# Editing a minibinder against an endonuclease domain-containing protein

The starting design was an 87-residue, three-helix minibinder that rested its first and third helices against a surface rich in arginine and lysine. Its target was an endonuclease domain-containing protein from Bacteria candidate phyla.

Target sequence: MLRYSVTNRHTPKTKFAKTLRKRQTPGEKALWKAIRAKRFHGIKFRRQVPVGPYIADFLCVSKKIIIEIDGDSHCFANAKIHDRKREDYLRSEGFEVLRFGNGQTVESLENVLSQIYNAICKD

Starting binder: PHFSPENERLEDEFDKEIAKEFKKAKKNGESLDDFAKRIEAKLEEYKKLVGNDPFHVAYLEESATEKIDEYEEVDKALLAKAAKKNN

Predicted complex (target, then binder):
């Protein structure tokens, strides 16, 4: 019996987790590895967090910072309009929104982390 | 939608505990399935500790997923090593 039926973990959580892994971009993976579990200056980050009608890629509750990792920008002619509506809502809720490209995050991670640090330390 | 310092502490403890389980499982050559079962049991324990608060449960589930995903790479390496011995 080679099926994972017993080890399928009959729990929705494991299946949900696999679905989330399918959605991760290389940039999201790279950033999360650097900031998870308070690795980044002891600051607590969360990922895939519902905020109103949107899902934030990354959230720091204590500093009210949201980080968004955009996919390749070739996909949408009107992506900037949607981005403005999203940002307006999040800012109206008191969040600062930092936006980075997927390739930027993979290739220039230290620069991205530096910009995140600067936003965290404004207070 | 409550951000609780106590529940954030429990999230941090969960991260530490599953890192310990990862090291133990790797040292013992534990299968992915057995490792995943232990992480899921720990997850259910901590979900109760945070009162099943959806905000904190989401964090715990993400952490567990990440750790199991990391162990998939360990498991692949163990299987590849076994295959080389058969050559």
């Amino acid at each position: 019996m080679l099926r994972y039926s017993v080890t399928n973990r009959h729990t929705p959580k494991t299946k949900f987790a696999k679905t989330l892994r399918k959605r991760q971009t290389p940039g999201e993976k790279a950033l999360w590895k650097a900031i998870r579990a308070k690795r980044f200056h002891g600051i607590k980050f969360r990922r895939q967090v519902p905020v109103g009608p949107y899902i934030a890629d990354f959230l720091c509750v204590s500093k009210k910072i949201i980080i968004e990792i955009d996919g390749d920008s070739h996909c949408f002619a009107n992506a900037k309009i949607h981005d403005r509506k999203r940002e307006d809502y999040l800012r109206s809720e008191g969040f600062e929104v930092l936006r980075f490209g997927n390739g930027q995050t993979v290739e220039s991670l230290e620069n991205v982390l530096s910009q995140i640090y600067n936003a965290i330390c404004k207070d | 939608p409550h951000f609780s310092p106590e529940n954030e502490r429990l999230e941090d403890e969960f991260d530490k505990e599953i890192a310990k389980e990862f090291k133990k499982a790797k040292k013992n050559g534990e299968s992915l399935d057995d490792f995943a079962k232990r992480i899921e049991a720990k997850l259910e324990e901590y979900k109760k500790l945070v009162g099943n608060d959806p905000f904190h449960v989401a964090y715990l589930e993400e952490s567990a997923t990440e750790k199991i995903d990391e162990y998939e790479e360990v498991d692949k390496a163990l299987l590849a090593k076994a295959a080389k011995k058969n050559n």

All structures and binding outcomes here were computed, and none was measured.

On the binder's helix 1, Glu8, Glu11 and Asp12 formed a network of salt bridges with target Lys38, Lys44 and Arg46. Binder Phe3, in the N-terminal loop, lay against target Val61. Along helix 3, binder Phe55 and Tyr59 packed around target Arg46, while binder Glu62 and Glu66 paired with target Arg47, and binder Asp69 and Glu72 with target Arg21.

## 1. E11A/E40D

Once E11A/E40D was made, the predicted interaction was severely undermined relative to the start. Binder Glu11 had formed salt bridges with target Lys44 and Arg46, whereas Glu40, on helix 2, had only grazed target Arg9 and Thr14. The candidate could not be placed reliably on the target. Losing the Glu11 carboxylate seemed the likelier cause, although neither edit was tested alone.

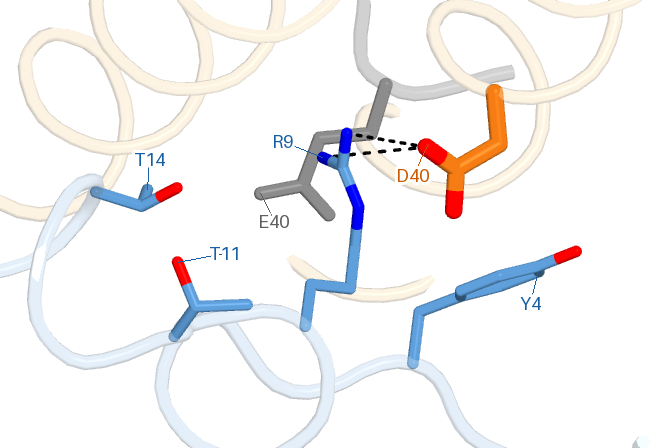
E40D near target Tyr4, Arg9, Thr11 and Thr14, with the old side chain gray, the new one orange and target residues blue. Throughout, dashed lines are the polar contacts of just the one model drawn; only those that persist from model to model count as bonds in the text.

## 2. L43W/Y59D

If L43W/Y59D were made, binding would be expected to suffer. Binder Leu43, on helix 2, had no consistent target contact, but Tyr59 had rested against target Lys44 and Arg46. No dependable bound structure emerged, so either the added tryptophan bulk or the lost tyrosine ring could have been responsible.

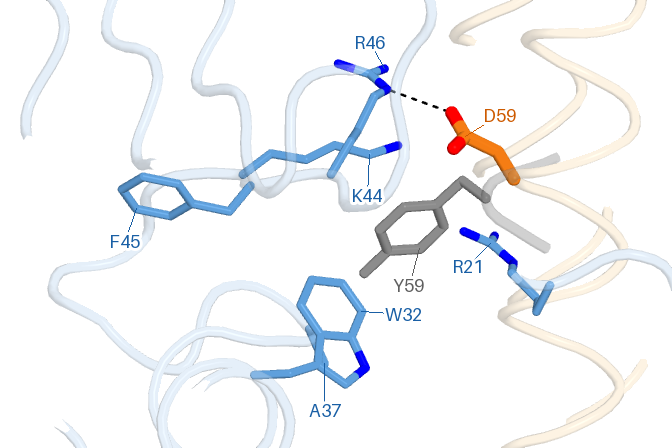
Y59D with target Arg21, Trp32, Ala37, Lys44, Phe45 and Arg46.

## 3. F3S/E62K

Here's what F3S/E62K did: it left predicted affinity about unchanged. Binder Ser3 exchanged the phenylalanine's packing on target Val61 for a hydrogen bond to target Arg46. Binder Lys62 lost the glutamate's salt bridge and only skimmed target Arg47 and Gln48. As the binder shifted, its Asp12 gained packing against target Lys38, so gains may have offset losses. The start remained the running best.

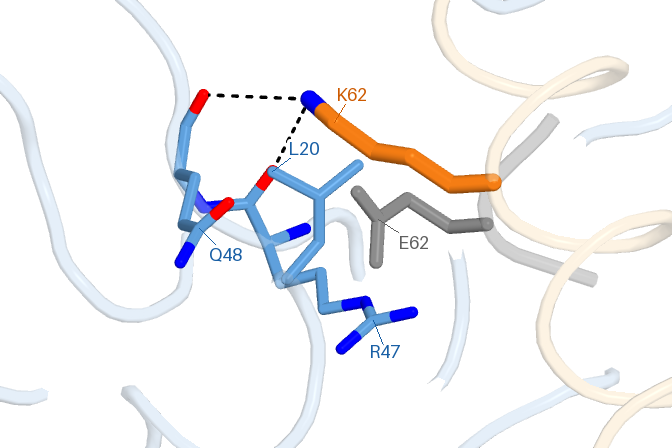
E62K beside target Leu20, Arg47 and Gln48.

## 4. A36Y/Y59D

The binder with A36Y/Y59D roughly matched the running best in predicted binding and was not kept. Binder position 36, on helix 2, had no lasting target contact before or after. Binder Asp59 replaced ring packing with salt bridges to target Lys44 and Arg46, but binder Asp12 lost its own bridge to that lysine. This looked like a swap of partners with little net benefit.

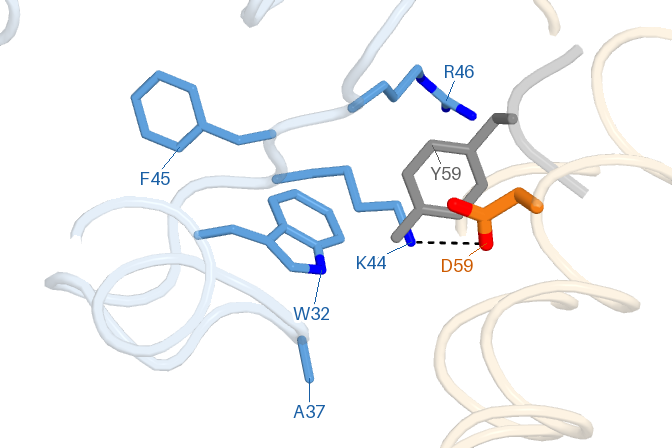
Y59D among target Trp32, Ala37, Lys44, Phe45 and Arg46.

## 5. F55V

Once F55V was made, the modelled interaction was strengthened, and this candidate became the running best. Binder Phe55 had packed against target Arg46, Val49 and Leu59, while valine merely brushed the arginine. In the shifted complex, however, binder Phe3, Asp12 and Asp15 gained packing on target Arg46, Lys38 and Ala37, respectively. The smaller side chain probably let the N-terminal region settle better, outweighing a lost salt bridge between binder Glu66 and target Arg47.

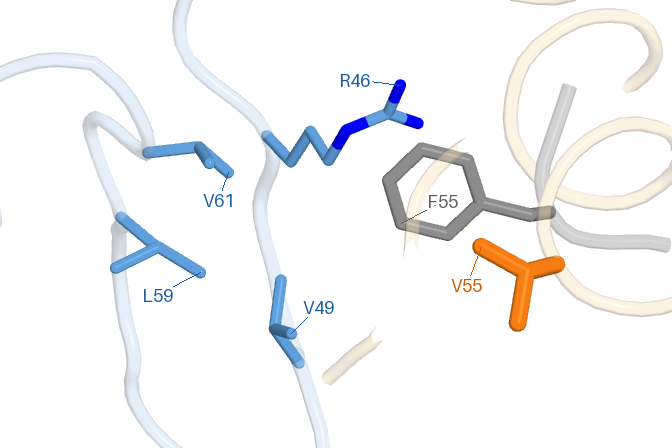
F55V with target Arg46, Val49, Leu59 and Val61.

## 6. D33E/S63A

If D33E/S63A were added, predicted binding would be essentially untouched. Binder position 33, on helix 2, moved its glancing contact from target His10 to Val6, and position 63, on helix 3, gave up a faint touch on target Arg36. Neither side chain seemed to contribute much, and the edits were dropped.

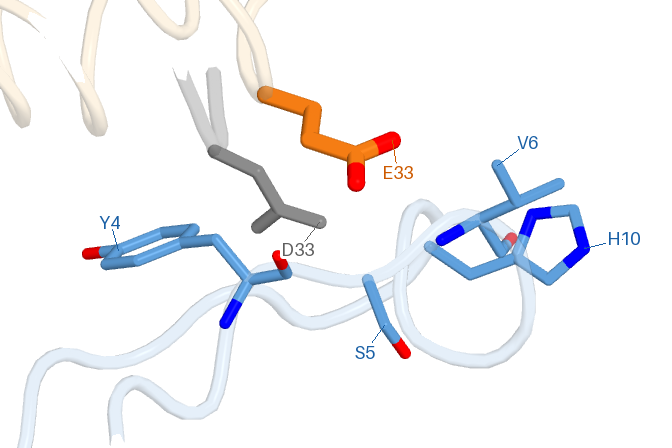
D33E near target Tyr4, Ser5, Val6 and His10.

## 7. E70I

Here's what E70I did: it lowered computed affinity. Binder Glu70, on helix 3, had formed salt bridges with target Arg36 and Arg39, and isoleucine found no stable contact. Binder Glu66 picked up target Arg36, but the packing by binder Asp12 and Asp15 disappeared. A hydrocarbon was apparently a poor substitute for an acid facing these arginines.

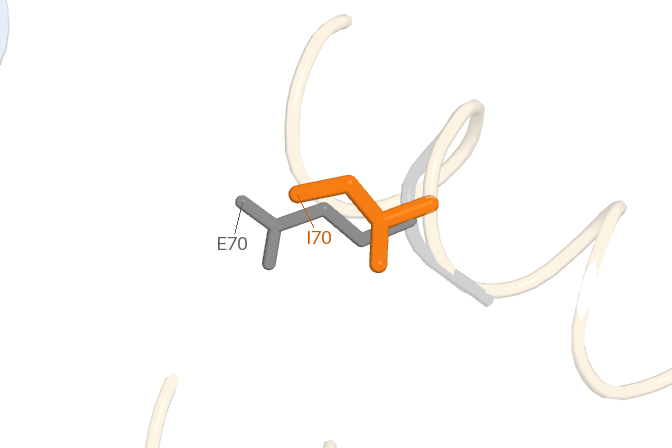
E70I, with the old binder laid onto the new pose and no target residue close enough to draw.

## 8. E11W/E66D

The binder with E11W/E66D was predicted to underperform the running best by a wide margin. Tryptophan removed the charge that binder Glu11 had offered target Lys44 and Arg46, while aspartate shortened binder Glu66, which had lain against target Trp32 and Arg36. There was no trustworthy complex to inspect, but the resemblance to candidate 1 pointed toward position 11.

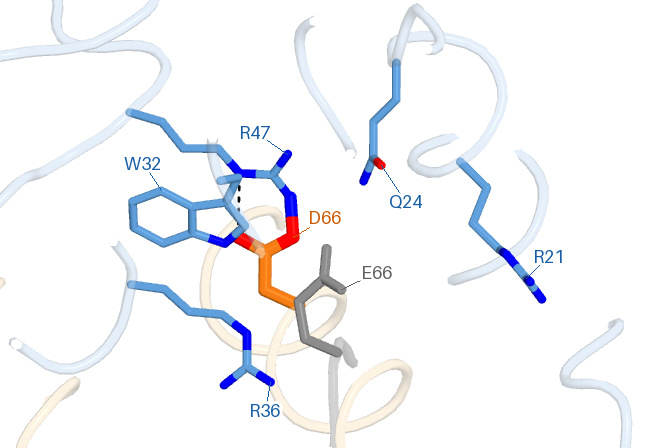
E66D with target Arg21, Gln24, Trp32, Arg36 and Arg47.

## 9. E11A/S63Q

Once E11A/S63Q was made, the computed interaction was greatly weakened, and no clear binding position emerged. Binder Ser63 had hardly touched target Arg36, whereas Glu11 had paired with target Lys44 and Arg46. Small and large replacements for Glu11 had now fared badly alongside different partner edits, suggesting that its charge mattered, though glutamine could also have contributed here.

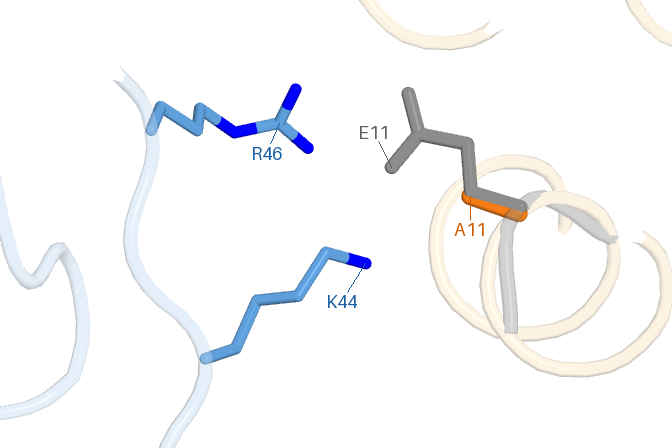
E11A beside target Lys44 and Arg46, with the variant laid onto the earlier design's pose.

## 10. D12E/A83Y

If D12E/A83Y were made, binding would be expected to be heavily compromised. Binder Glu12 kept the salt bridges to target Lys38 and Lys44, but its packing moved from the former to the latter, and binder Asp15 left target Ala37. Position 83, late in helix 3, had no regular target contact either way. The extra methylene may have displaced helix 1, but the contacts did not explain so large a loss.

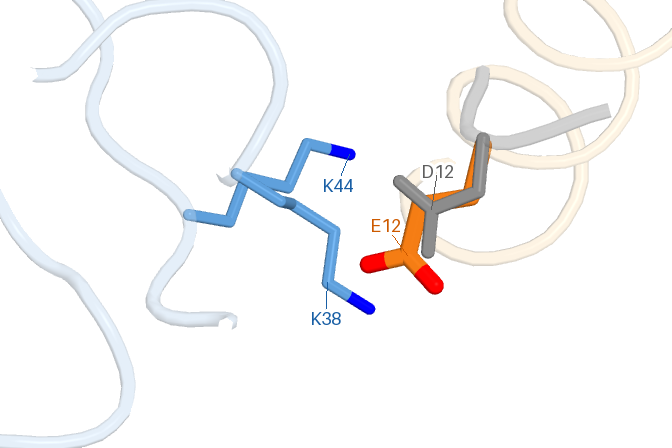
D12E with target Lys38 and Lys44.

## 11. Y59D

Here's what Y59D did as the sole edit to the running best: it reduced predicted affinity. Binder Tyr59 had packed against target Lys44, and aspartate instead formed salt bridges with target Lys44 and Arg46. Meanwhile, that lysine lost its backbone hydrogen bond with binder Glu8 and its salt bridge with binder Asp12. As in candidate 4, the new acid seemed to compete with helix 1, this time at a net cost.

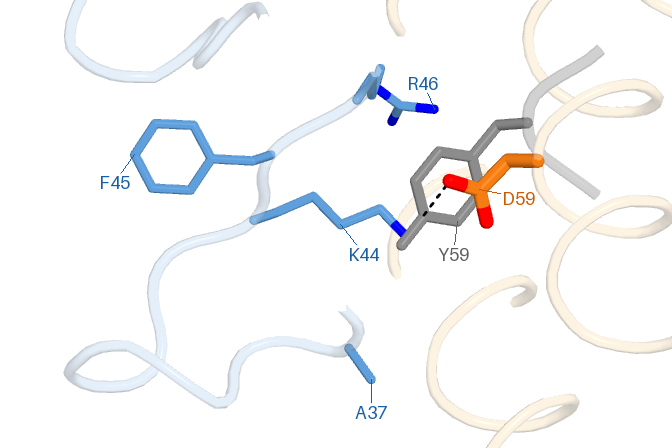
Y59D next to target Ala37, Lys44, Phe45 and Arg46.

## 12. E70N

The binder with E70N underperformed the running best in modelled binding. Like isoleucine, asparagine lost the salt bridges to target Arg36 and Arg39, and the packing by binder Asp12 and Asp15 went too. Polarity alone was apparently insufficient without glutamate's charge and reach.

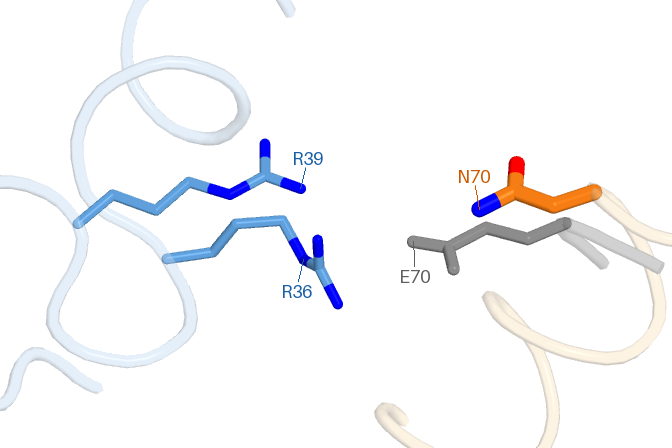
E70N with target Arg36 and Arg39.

## 13. I68M

Once I68M was made, the predicted interaction was undermined. Binder Ile68, on helix 3, had just grazed target Pro12, while methionine packed against target Tyr4. Binder Glu66 gained polar contacts as the complex shifted, but binder Asp15 came off target Ala37. The contacts gave no clear reason for the decline.

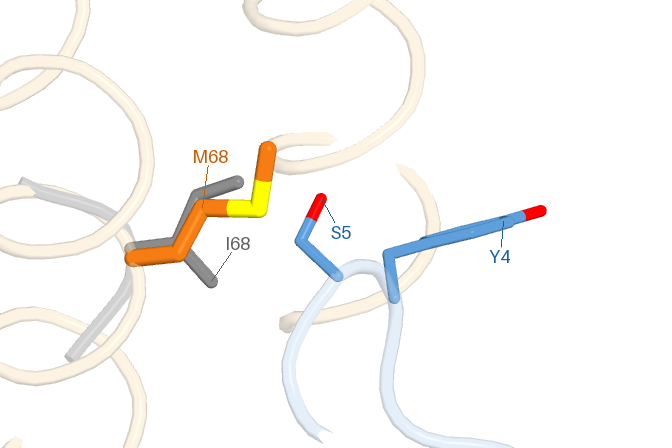
I68M near target Tyr4 and Ser5, with the old binder laid onto the new pose.

## 14. S63D/D75Y

If S63D/D75Y were made, computed binding would fall sharply. Both binder positions lay on helix 3, where Ser63 had only brushed target Arg36 and Asp75 had no persistent partner. An acid near arginine might look attractive, yet no reliable complex was obtained, and the earlier contacts could not say why.

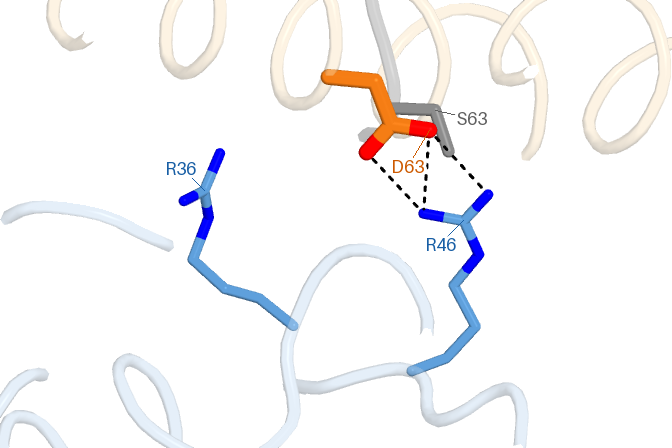
S63D with target Arg36 and Arg46.

## 15. E62D/K76L

Here's what E62D/K76L did: it raised predicted affinity, and both edits joined F55V in the running best. Binder Asp62 lost the glutamate's hydrogen bond to target Trp32 but kept the packing on Trp32 and Arg47 and the salt bridge to the latter. Binder Glu66 also regained its bridge to that arginine. Position 76, further along helix 3, had no sustained target contact as either residue. A shorter acid may have fitted better, or removing a lysine may have suited the positive surface; the effects were not separated.

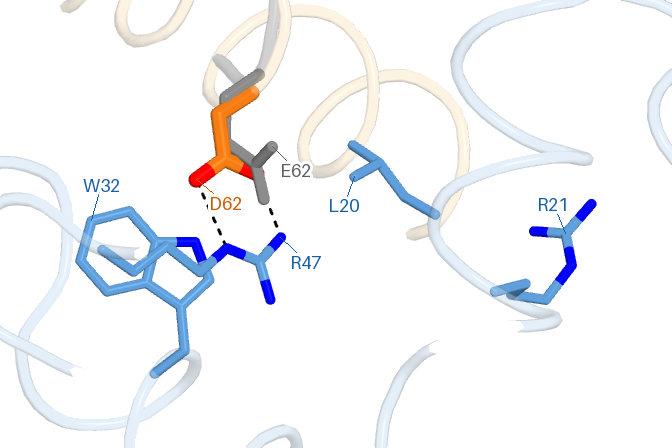
E62D among target Leu20, Arg21, Trp32 and Arg47.

## 16. H56E

The binder with H56E fell far short of the running best in predicted binding. On helix 3, binder His56 had lightly touched target Arg46, and glutamate made a salt bridge with it. But the binder shifted, and its Asp12, Asp15 and Thr65 lost their packing on target Lys38, Ala37 and Ala17, respectively. The arginine already had acidic partners, so another probably offered too little to pay for the rearrangement.

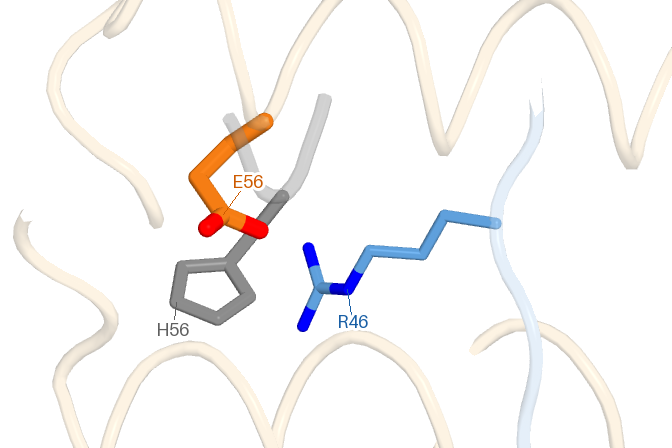
H56E beside target Arg46.

## 17. E8R/D12Y

Once E8R/D12Y was made, the modelled interaction was badly undermined, with no convincing placement on the target. Binder Glu8 had made a backbone hydrogen bond to target Lys44 and a salt bridge to Arg46, while binder Asp12 had bridged target Lys38 and Lys44. Reversing one charge and removing the other likely dismantled this network, although each edit's share was unknown.

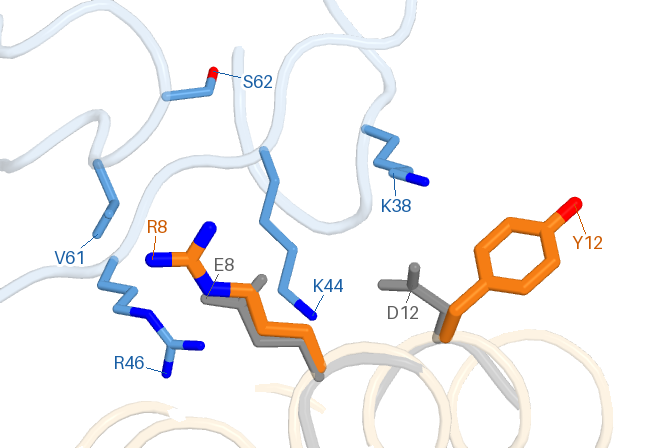
E8R/D12Y with target Lys38, Lys44, Arg46, Val61 and Ser62, the variant laid onto the earlier design's pose.

## 18. E66A/E72S

If E66A/E72S were made, binding would be expected to improve, so this candidate became the running best. Binder Ala66 still packed against target Arg36 but gave up the glutamate's contacts with target Trp32 and Arg47. Binder Glu72 no longer had a steady partner by this stage, and serine just reached target His10. Binder Thr65 also left target Ala17. These contacts did not account for the gain, which may have come from the shift in overall fit.

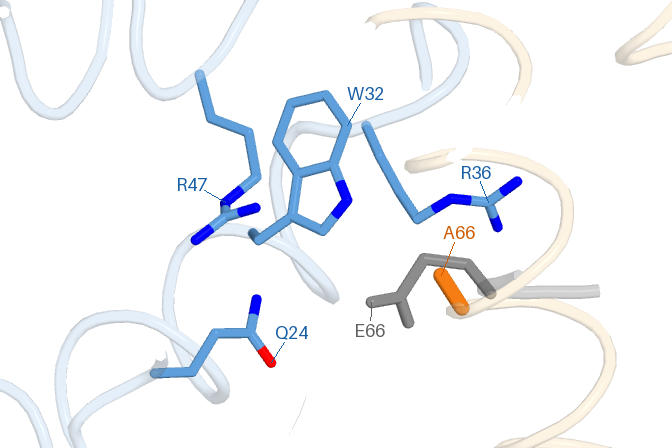
E66A with target Gln24, Trp32, Arg36 and Arg47.

## The best design and what this target wants

Candidate 18 was the best overall, carrying F55V/E62D/E66A/E72S/K76L, and was predicted to bind far better than the start.

Final binder: PHFSPENERLEDEFDKEIAKEFKKAKKNGESLDDFAKRIEAKLEEYKKLVGNDPVHVAYLEDSATAKIDEYSEVDLALLAKAAKKNN

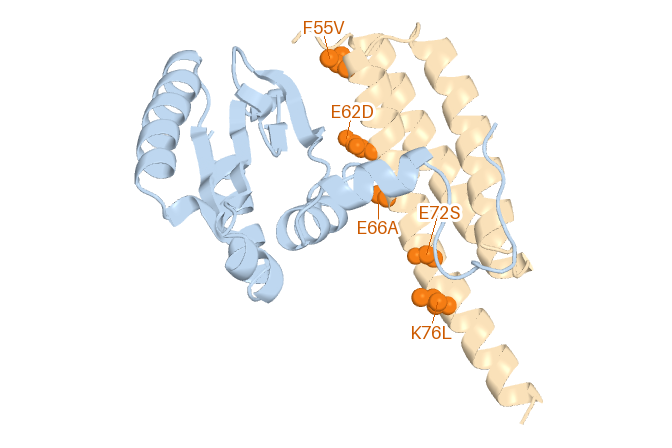
The whole final complex, with the target pale blue, the binder pale orange and side chains that differ from the start as orange spheres.

The predictions favored acids at particular binder positions: Glu8, Glu11 and Asp12 facing target Lys38, Lys44 and Arg46, and Glu70 facing target Arg36 and Arg39. Single edits supported Glu70, while the evidence for helix 1 came from paired edits. In the final model, binder Asp62, Glu73 and Asp75 also paired with target Arg47, Lys33 and Arg9, respectively.

Around those charges, the predictions favored valine over phenylalanine at binder position 55 and tyrosine over aspartate at 59, with small residues at 66 and 72 favored as a pair. The final nonpolar contacts included binder Phe3 on target Leu59 and Val61, binder Leu43 on target Phe16, and binder Leu32 and Leu76 on target His10, though their individual value was not isolated.

The predictions argued against stripping the helix 1 acids, neutralizing Glu70, or crowding more acids toward target Arg46 from binder positions 56 and 59. Even on this positive surface, a new salt bridge had to be weighed against the contacts lost when the binder moved.